Tuning a helical minibinder against a Pseudonocardiaceae carrier domain

The target was a carrier domain-containing protein from Pseudonocardiaceae, possibly just one domain of it. The site was a methionine-rich helical surface with a loop beside it.

Target: MTTNEAVDSVADSEVATRISAYVETKAKAAVAHDTDLAEAGILTSMVAMEMVVFLESAFEISIIGRDLKMDNFRTVNTMAALVTRLRETAADA

Starting binder: PTLEELKIYVKKLGRALKDILENIDDFSVDELVEALNFAIEFKDAVRASIKDLGGSEETFKEVWSVIEDDFEEFKAIVEELESN

Co-folded model of the target and the binder:
Amino acid sequence: MTTNEAVDSVADSEVATRISAYVETKAKAAVAHDTDLAEAGILTSMVAMEMVVFLESAFEISIIGRDLKMDNFRTVNTMAALVTRLRETAADA
Amino acid sequence: PTLEELKIYVKKLGRALKDILENIDDFSVDELVEALNFAIEFKDAVRASIKDLGGSEETFKEVWSVIEDDFEEFKAIVEELESN
């Protein structure tokens, strides 16, 4: 129950909330956790790099080439899932 | 973004491109093309951002030079793979 439940709860987690707060500073508007930021006109390569640096600092993770994909940054939820996965990997290392 | 922030973002992209180069067999050609397109768009955005800050093309070249060798190597490899 633990692993699947943790993944299913990422959308409402503290991680998602912190990411949402940052995204809302960029959008200057409230953003749902499943809003497609590319379709909303918010997500560019520059914003994606800003997100990368923010996520690395805020959650003490390293986002490397295989994870540096626009799809990982399209929504608050996908970013939260990425962070959660990378924090688990960092803890095992 | 400020000039110092742009330098940070450029260096991060360079580290990401070097990681891809070191692990090239882990990526599909489609993934490599997407990464190249991302990097090209970002290069253009950095140039534009420096211009908006009042910086010169020479300032952009100095900032980009930190990763230029890795970027050009990556671009050449992706273009070769795409043509084969």

All structures and binding outcomes here were computer predictions, not measurements.

The binder's first helix lay across target Met46, Met49, Val53 and Glu56, reaching toward the loop from Ile63 to Lys69. Its second helix covered target Ser45, Met46 and Met70. Each mutant was built on and compared with the current lead, initially the starting binder.

N23M + F38M left predicted affinity about level. Binder Phe38, on helix 2, had rested against target Ser45, Ala48, Met49 and Met70. Methionine kept only Ser45 and Met70, suggesting that the ring's full coverage was dispensable. Position 23, on helix 1, only grazed the target loop either way.

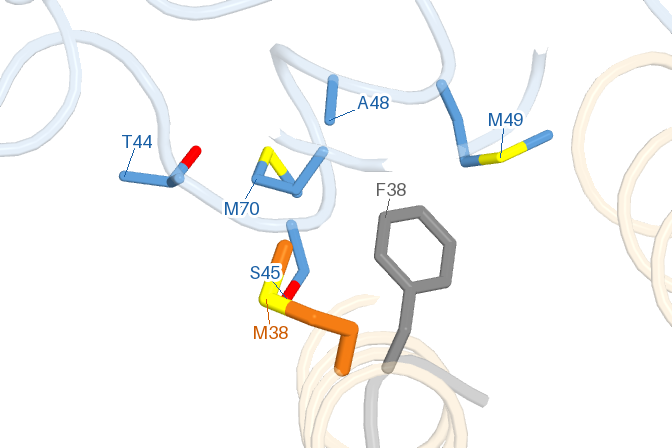
F38M near target Ser45, Ala48, Met49 and Met70, with the old side chain gray, the new one orange and target residues blue. Here and below, any dashes link polar atoms that lie close in one sampled model; the text goes by what most predictions agree on, which may be fewer bonds.

With L6Y + D19G + F27L, predicted affinity fell. On binder helix 1, Tyr6 still met target Met46, but glycine, a poor helix former, gave up Asp19's hydrogen bond to the target Gly65 backbone. Binder loop residue 27 shifted from Gly65 to Arg66. Any of these could have contributed.

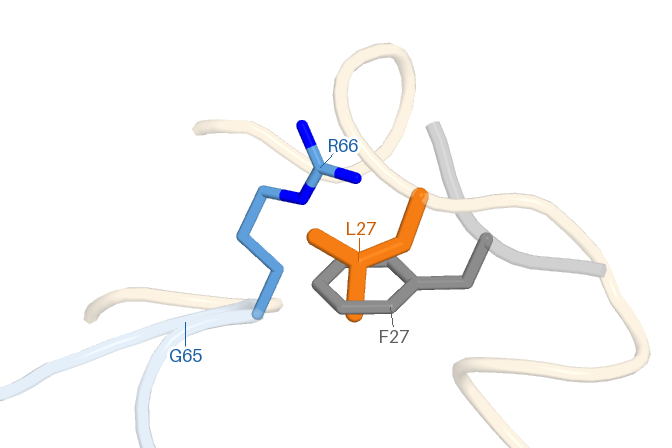
F27L beside target Gly65 and Arg66.

D19H + F38T + S49L made little difference to predicted affinity. Binder His19 traded the Gly65 bond for contact with target Ile64, and Thr38 reached only Met70. On binder helix 2, Leu49 settled against target Met46, possibly offsetting the losses.

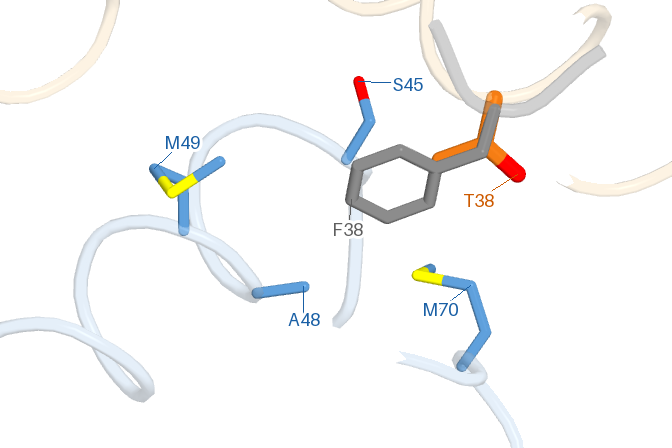
F38T near target Ser45, Met49 and Met70.

Y9R + F38L + F42L sent predicted affinity sharply down. Binder Tyr9, on helix 1, had spanned target Met46, Met49, Glu50 and Val53. Arginine gained a salt bridge to Glu50 but lost Val53. Leu38 let go of Ala48 and Met49, while Leu42, on helix 2, kept phenylalanine's partners. Removing these rings together may have left the greasy surface poorly covered.

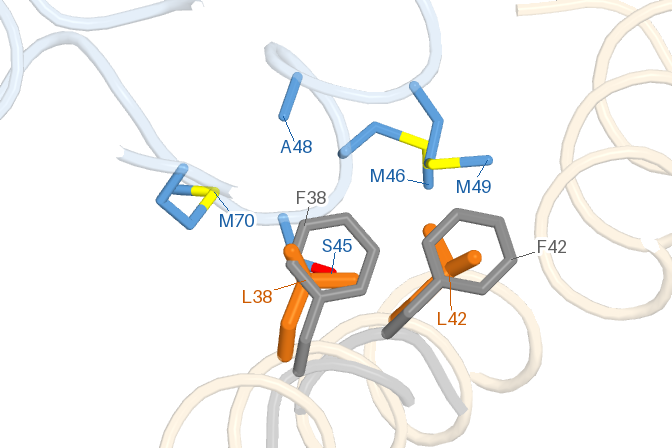
F38L and F42L against target Ser45, Met46, Met49 and Met70.

For Y9W + K12Y + F42I, predicted affinity dropped steeply. Binder Trp9 lost target Met46 and Val53, and Ile42 lost Met46. Binder Lys12, on helix 1, had formed a salt bridge with target Glu56 and a hydrogen bond to the Ile63 backbone; tyrosine replaced both with a neutral bond to Glu56. Neighboring contacts vanished too, as though the bulkier rings had displaced the helix.

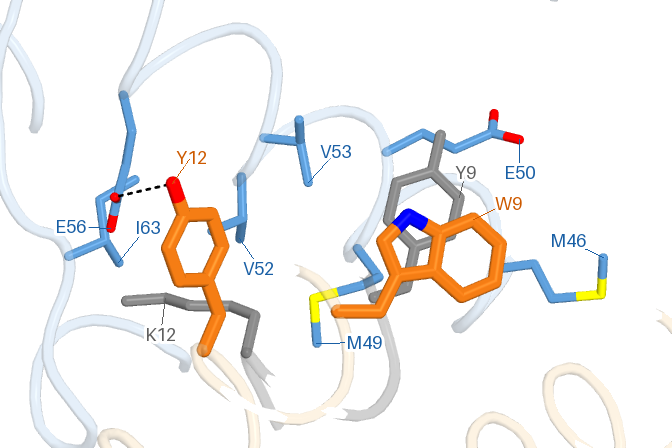
K12Y and Y9W facing target Met49, Val53 and Glu56.

E41S + F42Q caused a large fall in predicted affinity. Binder Glu41, on helix 2, had hydrogen-bonded to both the side chain and backbone of target Ser45, while Phe42 covered Ser45, Met46 and Met49. The mutant could not be placed reliably, so its contacts were unknown, but short serine and polar glutamine seemed poor substitutes.

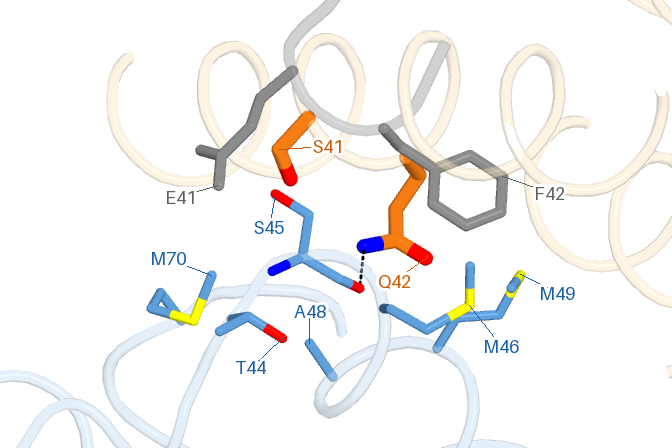
F42Q and E41S near target Ser45, Met46 and Met49.

Predicted affinity declined with P1I + K12E + E41D. Binder Glu12 put a negative charge near target Glu56, turning an attraction into a likely repulsion. The shorter Asp41 held Ser45's side chain but no longer its backbone. At the binder's N-terminus, isoleucine touched target Met46 as proline had.

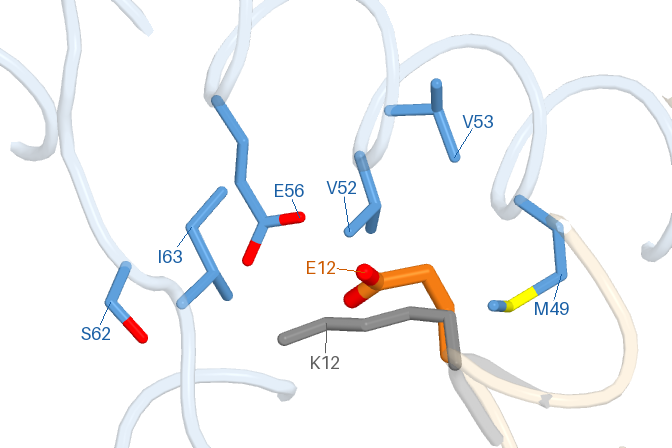
K12E near target Met49, Val53 and Glu56.

After E31D + F38Q, predicted affinity hardly moved. On binder helix 2, Asp31 preserved the salt bridge to target Lys69. Gln38 hydrogen-bonded to Ser45 and touched Met70, so even a polar residue appeared acceptable there.

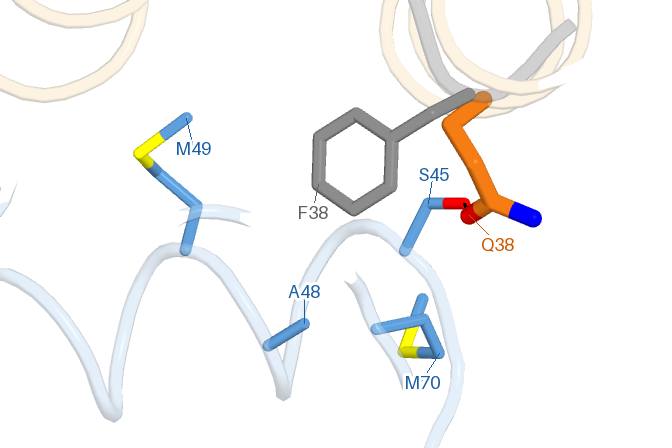
F38Q near target Ser45 and Met70.

E41A + F42Y lowered predicted affinity. Alanine's methyl group could not replace binder Glu41's hydrogen bonds to target Ser45. Tyr42 kept phenylalanine's partners, making the lost bonds the more visible explanation, although burying a hydroxyl could also have cost something.

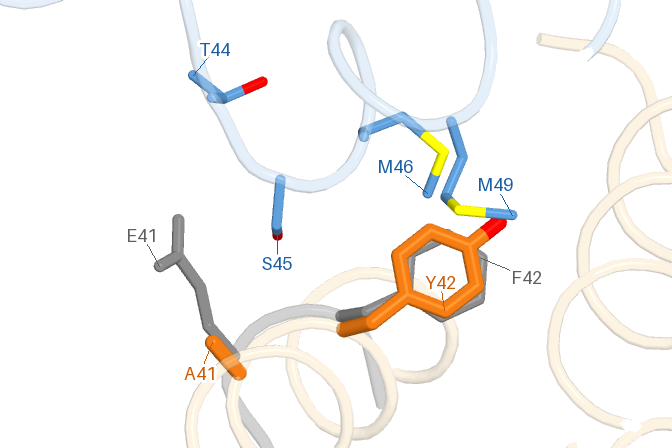
F42Y and E41A beside target Ser45, Met46 and Met49.

Under P1R + E41P, predicted affinity went down. Binder Arg1 added a salt bridge to target Glu50, but Pro41 forfeited the Ser45 hydrogen bonds and may have distorted helix 2.

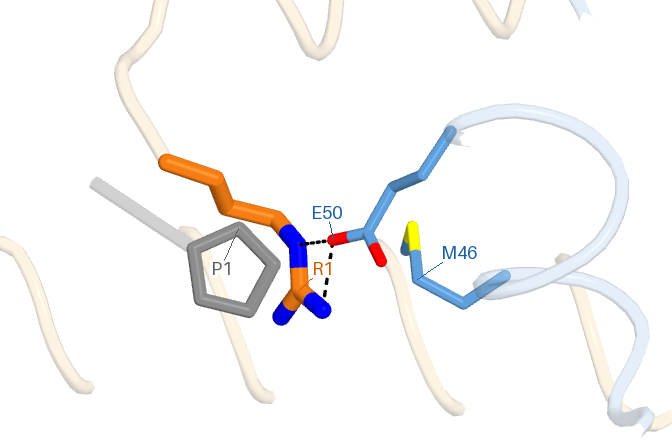
P1R beside target Met46 and Glu50.

K12A + G55L raised predicted affinity and became the current lead. Alanine surrendered binder Lys12's bonds to target Glu56 and Ile63. However, binder Arg15 picked up Glu56, Leu13 met Met49, and Asp19 met Ile64, so helix 1 may have settled differently. Leu55, in a binder loop, made no lasting target contact, and its share of the gain was unclear.

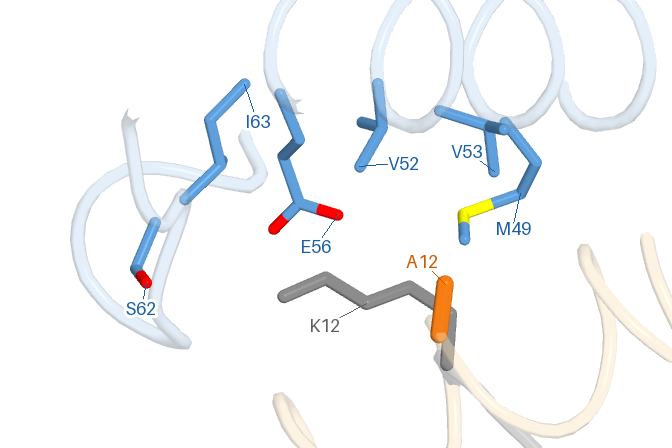
K12A facing target Met49, Val53 and Glu56.

With F42K + A45W, predicted affinity plunged. No dependable binding arrangement emerged. Lysine presumably brought an unwelcome charge to the target methionines under binder Phe42, while tryptophan may have crowded target Met46, where Ala45 of helix 2 had sat.

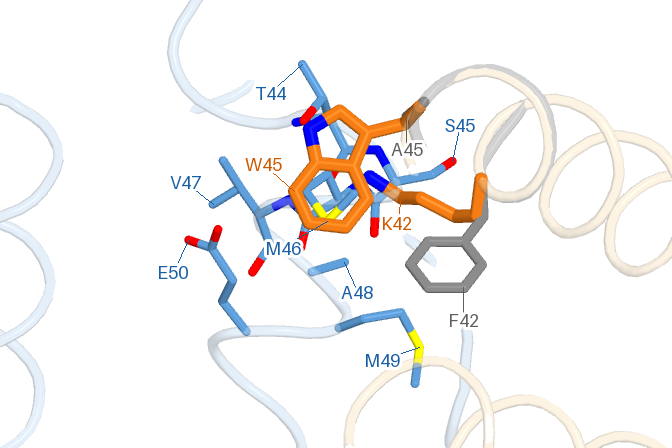
F42K and A45W laid onto the earlier design's pose, near target Ser45, Met46 and Met49.

A16F + D44N reduced predicted affinity. On binder helix 1, Ala16 had only skimmed the target loop, whereas phenylalanine reached Met49, Val52, Ile63, Ile64 and Leu68. Yet binder Asp19 lost Ile64 and Phe27 lost Gly65, hinting that the ring wedged the surfaces apart. Position 44, on helix 2, stayed clear of the target.

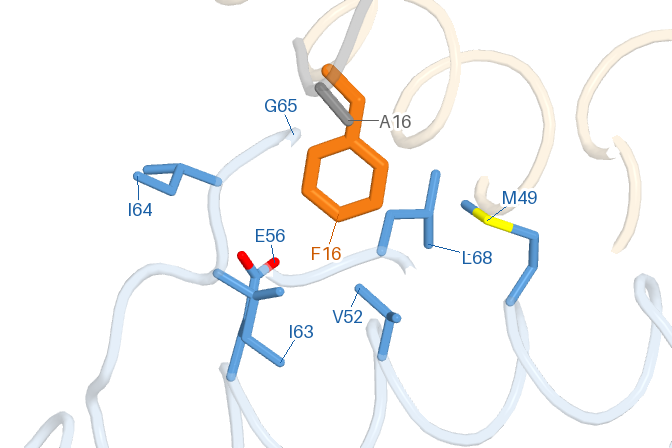
A16F among target Met49, Val52, Ile63, Ile64 and Leu68.

Predicted affinity rose with A12R + L13M + A16H, which became the current lead and retained Leu55. Binder Arg12 laid its long chain over target Met49, Val52 and Val53, and restored the Glu56 salt bridge and Ile63 backbone bond. Met13 kept Met49, and His16 rested on Leu68, although Tyr9 slipped off Met46 and Met49. Arginine suited this greasy patch with an acidic rim, but its effect was not isolated.

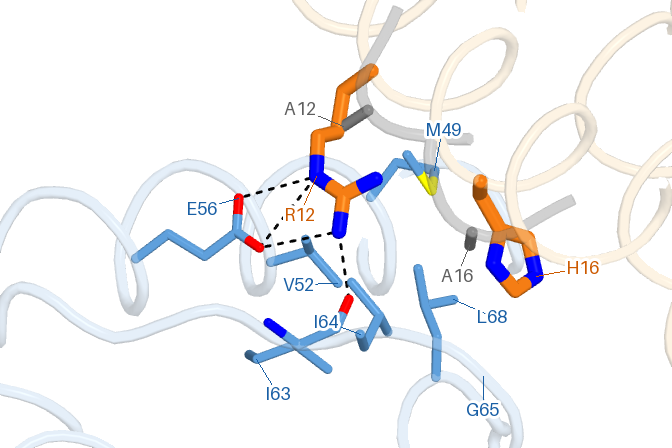
A12R and A16H near target Val52, Glu56, Ile63 and Leu68.

I8F + Y9Q + F38I cut predicted affinity severely. On binder helix 1, Phe8 still touched target Val53, but Gln9 lost it and kept only Glu50. Ile38 gave up Ala48, Met49 and Leu68. Since other replacements at 38 had been tolerated, losing Tyr9 was the stronger suspect.

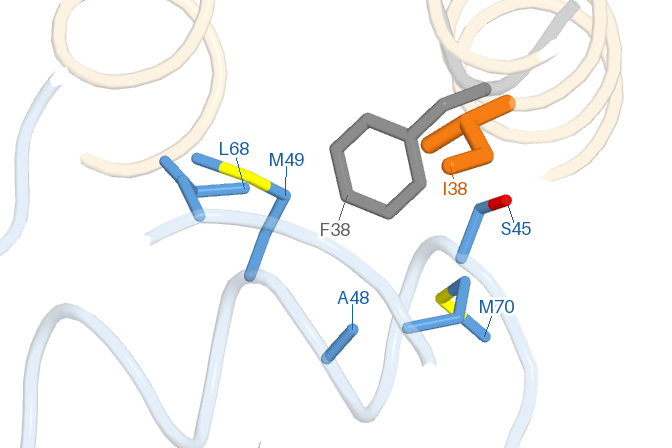
F38I near target Ser45, Met49, Leu68 and Met70.

A45D + S65K kept predicted affinity roughly steady and was not retained. Binder Asp45 stayed against target Met46 and added a hydrogen bond to its backbone, perhaps just repaying the cost of shielding an acid from water. Position 65, on binder helix 3, remained off the interface.

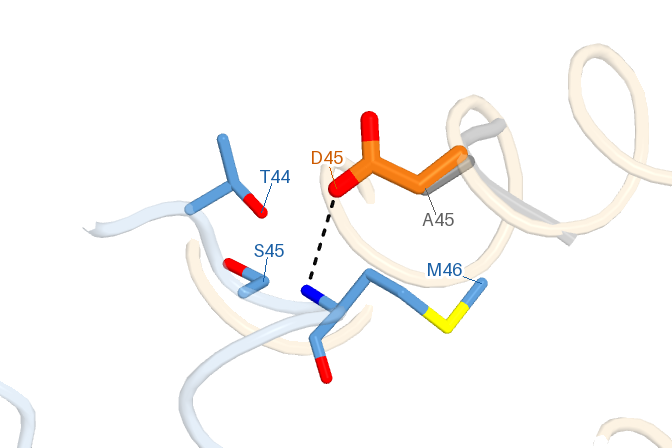
A45D beside target Thr44, Ser45 and Met46.

For M13L + R15I, predicted affinity was essentially unchanged, so the current lead stayed. Binder Leu13 touched target Met49 as methionine had. Ile15, on helix 1, lost the salt bridge to Glu56, which was probably redundant with Arg12 present.

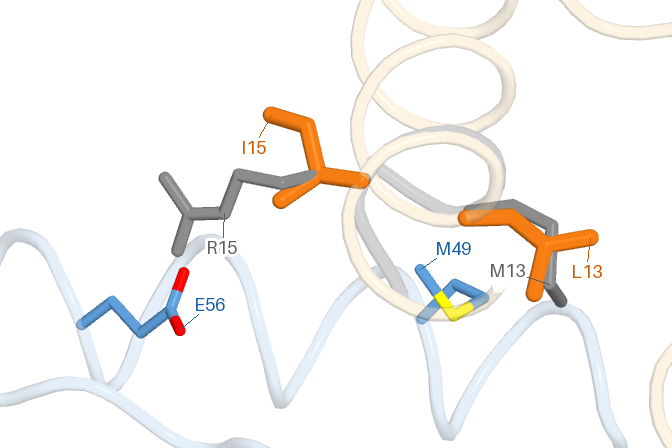
M13L and R15I near target Met49 and Glu56.

F27W + E31W + A45Y brought predicted affinity down. Binder Trp27 kept target Gly65 but lost Arg66, and Trp31 replaced a salt bridge to Arg66 with simple packing. Tyr45 reached Thr44 as well as Met46, while binder Phe38 and Glu41 lost their hydrogen bonds to Ser45, possibly through crowding.

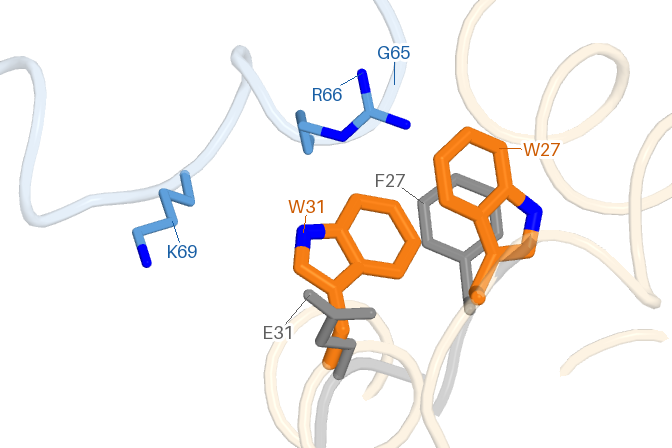
F27W and E31W beside target Gly65, Arg66 and Lys69.

The best design overall was the A12R + L13M + A16H mutant, whose predicted affinity was far above the start's. Its net edits were K12R + L13M + A16H + G55L.

Final binder: PTLEELKIYVKRMGRHLKDILENIDDFSVDELVEALNFAIEFKDAVRASIKDLGLSEETFKEVWSVIEDDFEEFKAIVEELESN

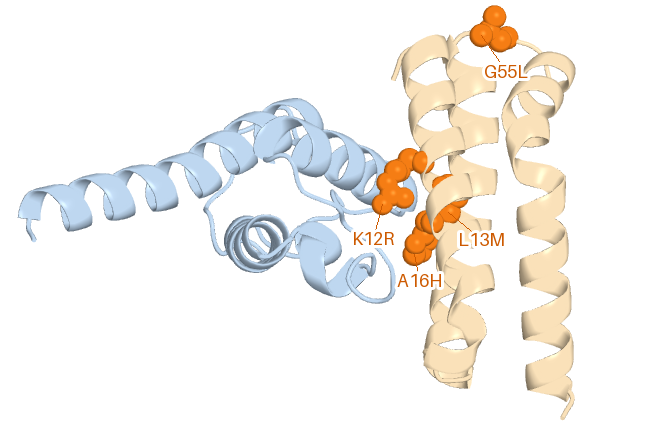
The final complex, with the target pale blue, the binder pale orange and side chains that differ from the start as orange spheres.

The predictions favored binder Tyr9 against target Glu50 and Val53, Phe42 over Met46 and Met49, and Glu41 hydrogen-bonded to Ser45. Every mutant replacing one of these lost predicted affinity, though always alongside other edits. At binder position 12, they favored arginine reaching Glu56 and the Ile63 backbone, with alanine also workable. Leucine or methionine suited 13 against Met49, and histidine fitted 16 against Leu68. Phe27 and an acid at 31 matched the target's basic loop, while 15 and 38 appeared more forgiving.

The predictions argued against an acid or ring at binder position 12, phenylalanine at 16, large aromatics at 45, and polar or charged residues at 42. They favored covering the target's methionines without crowding Ser45 or the adjoining loop.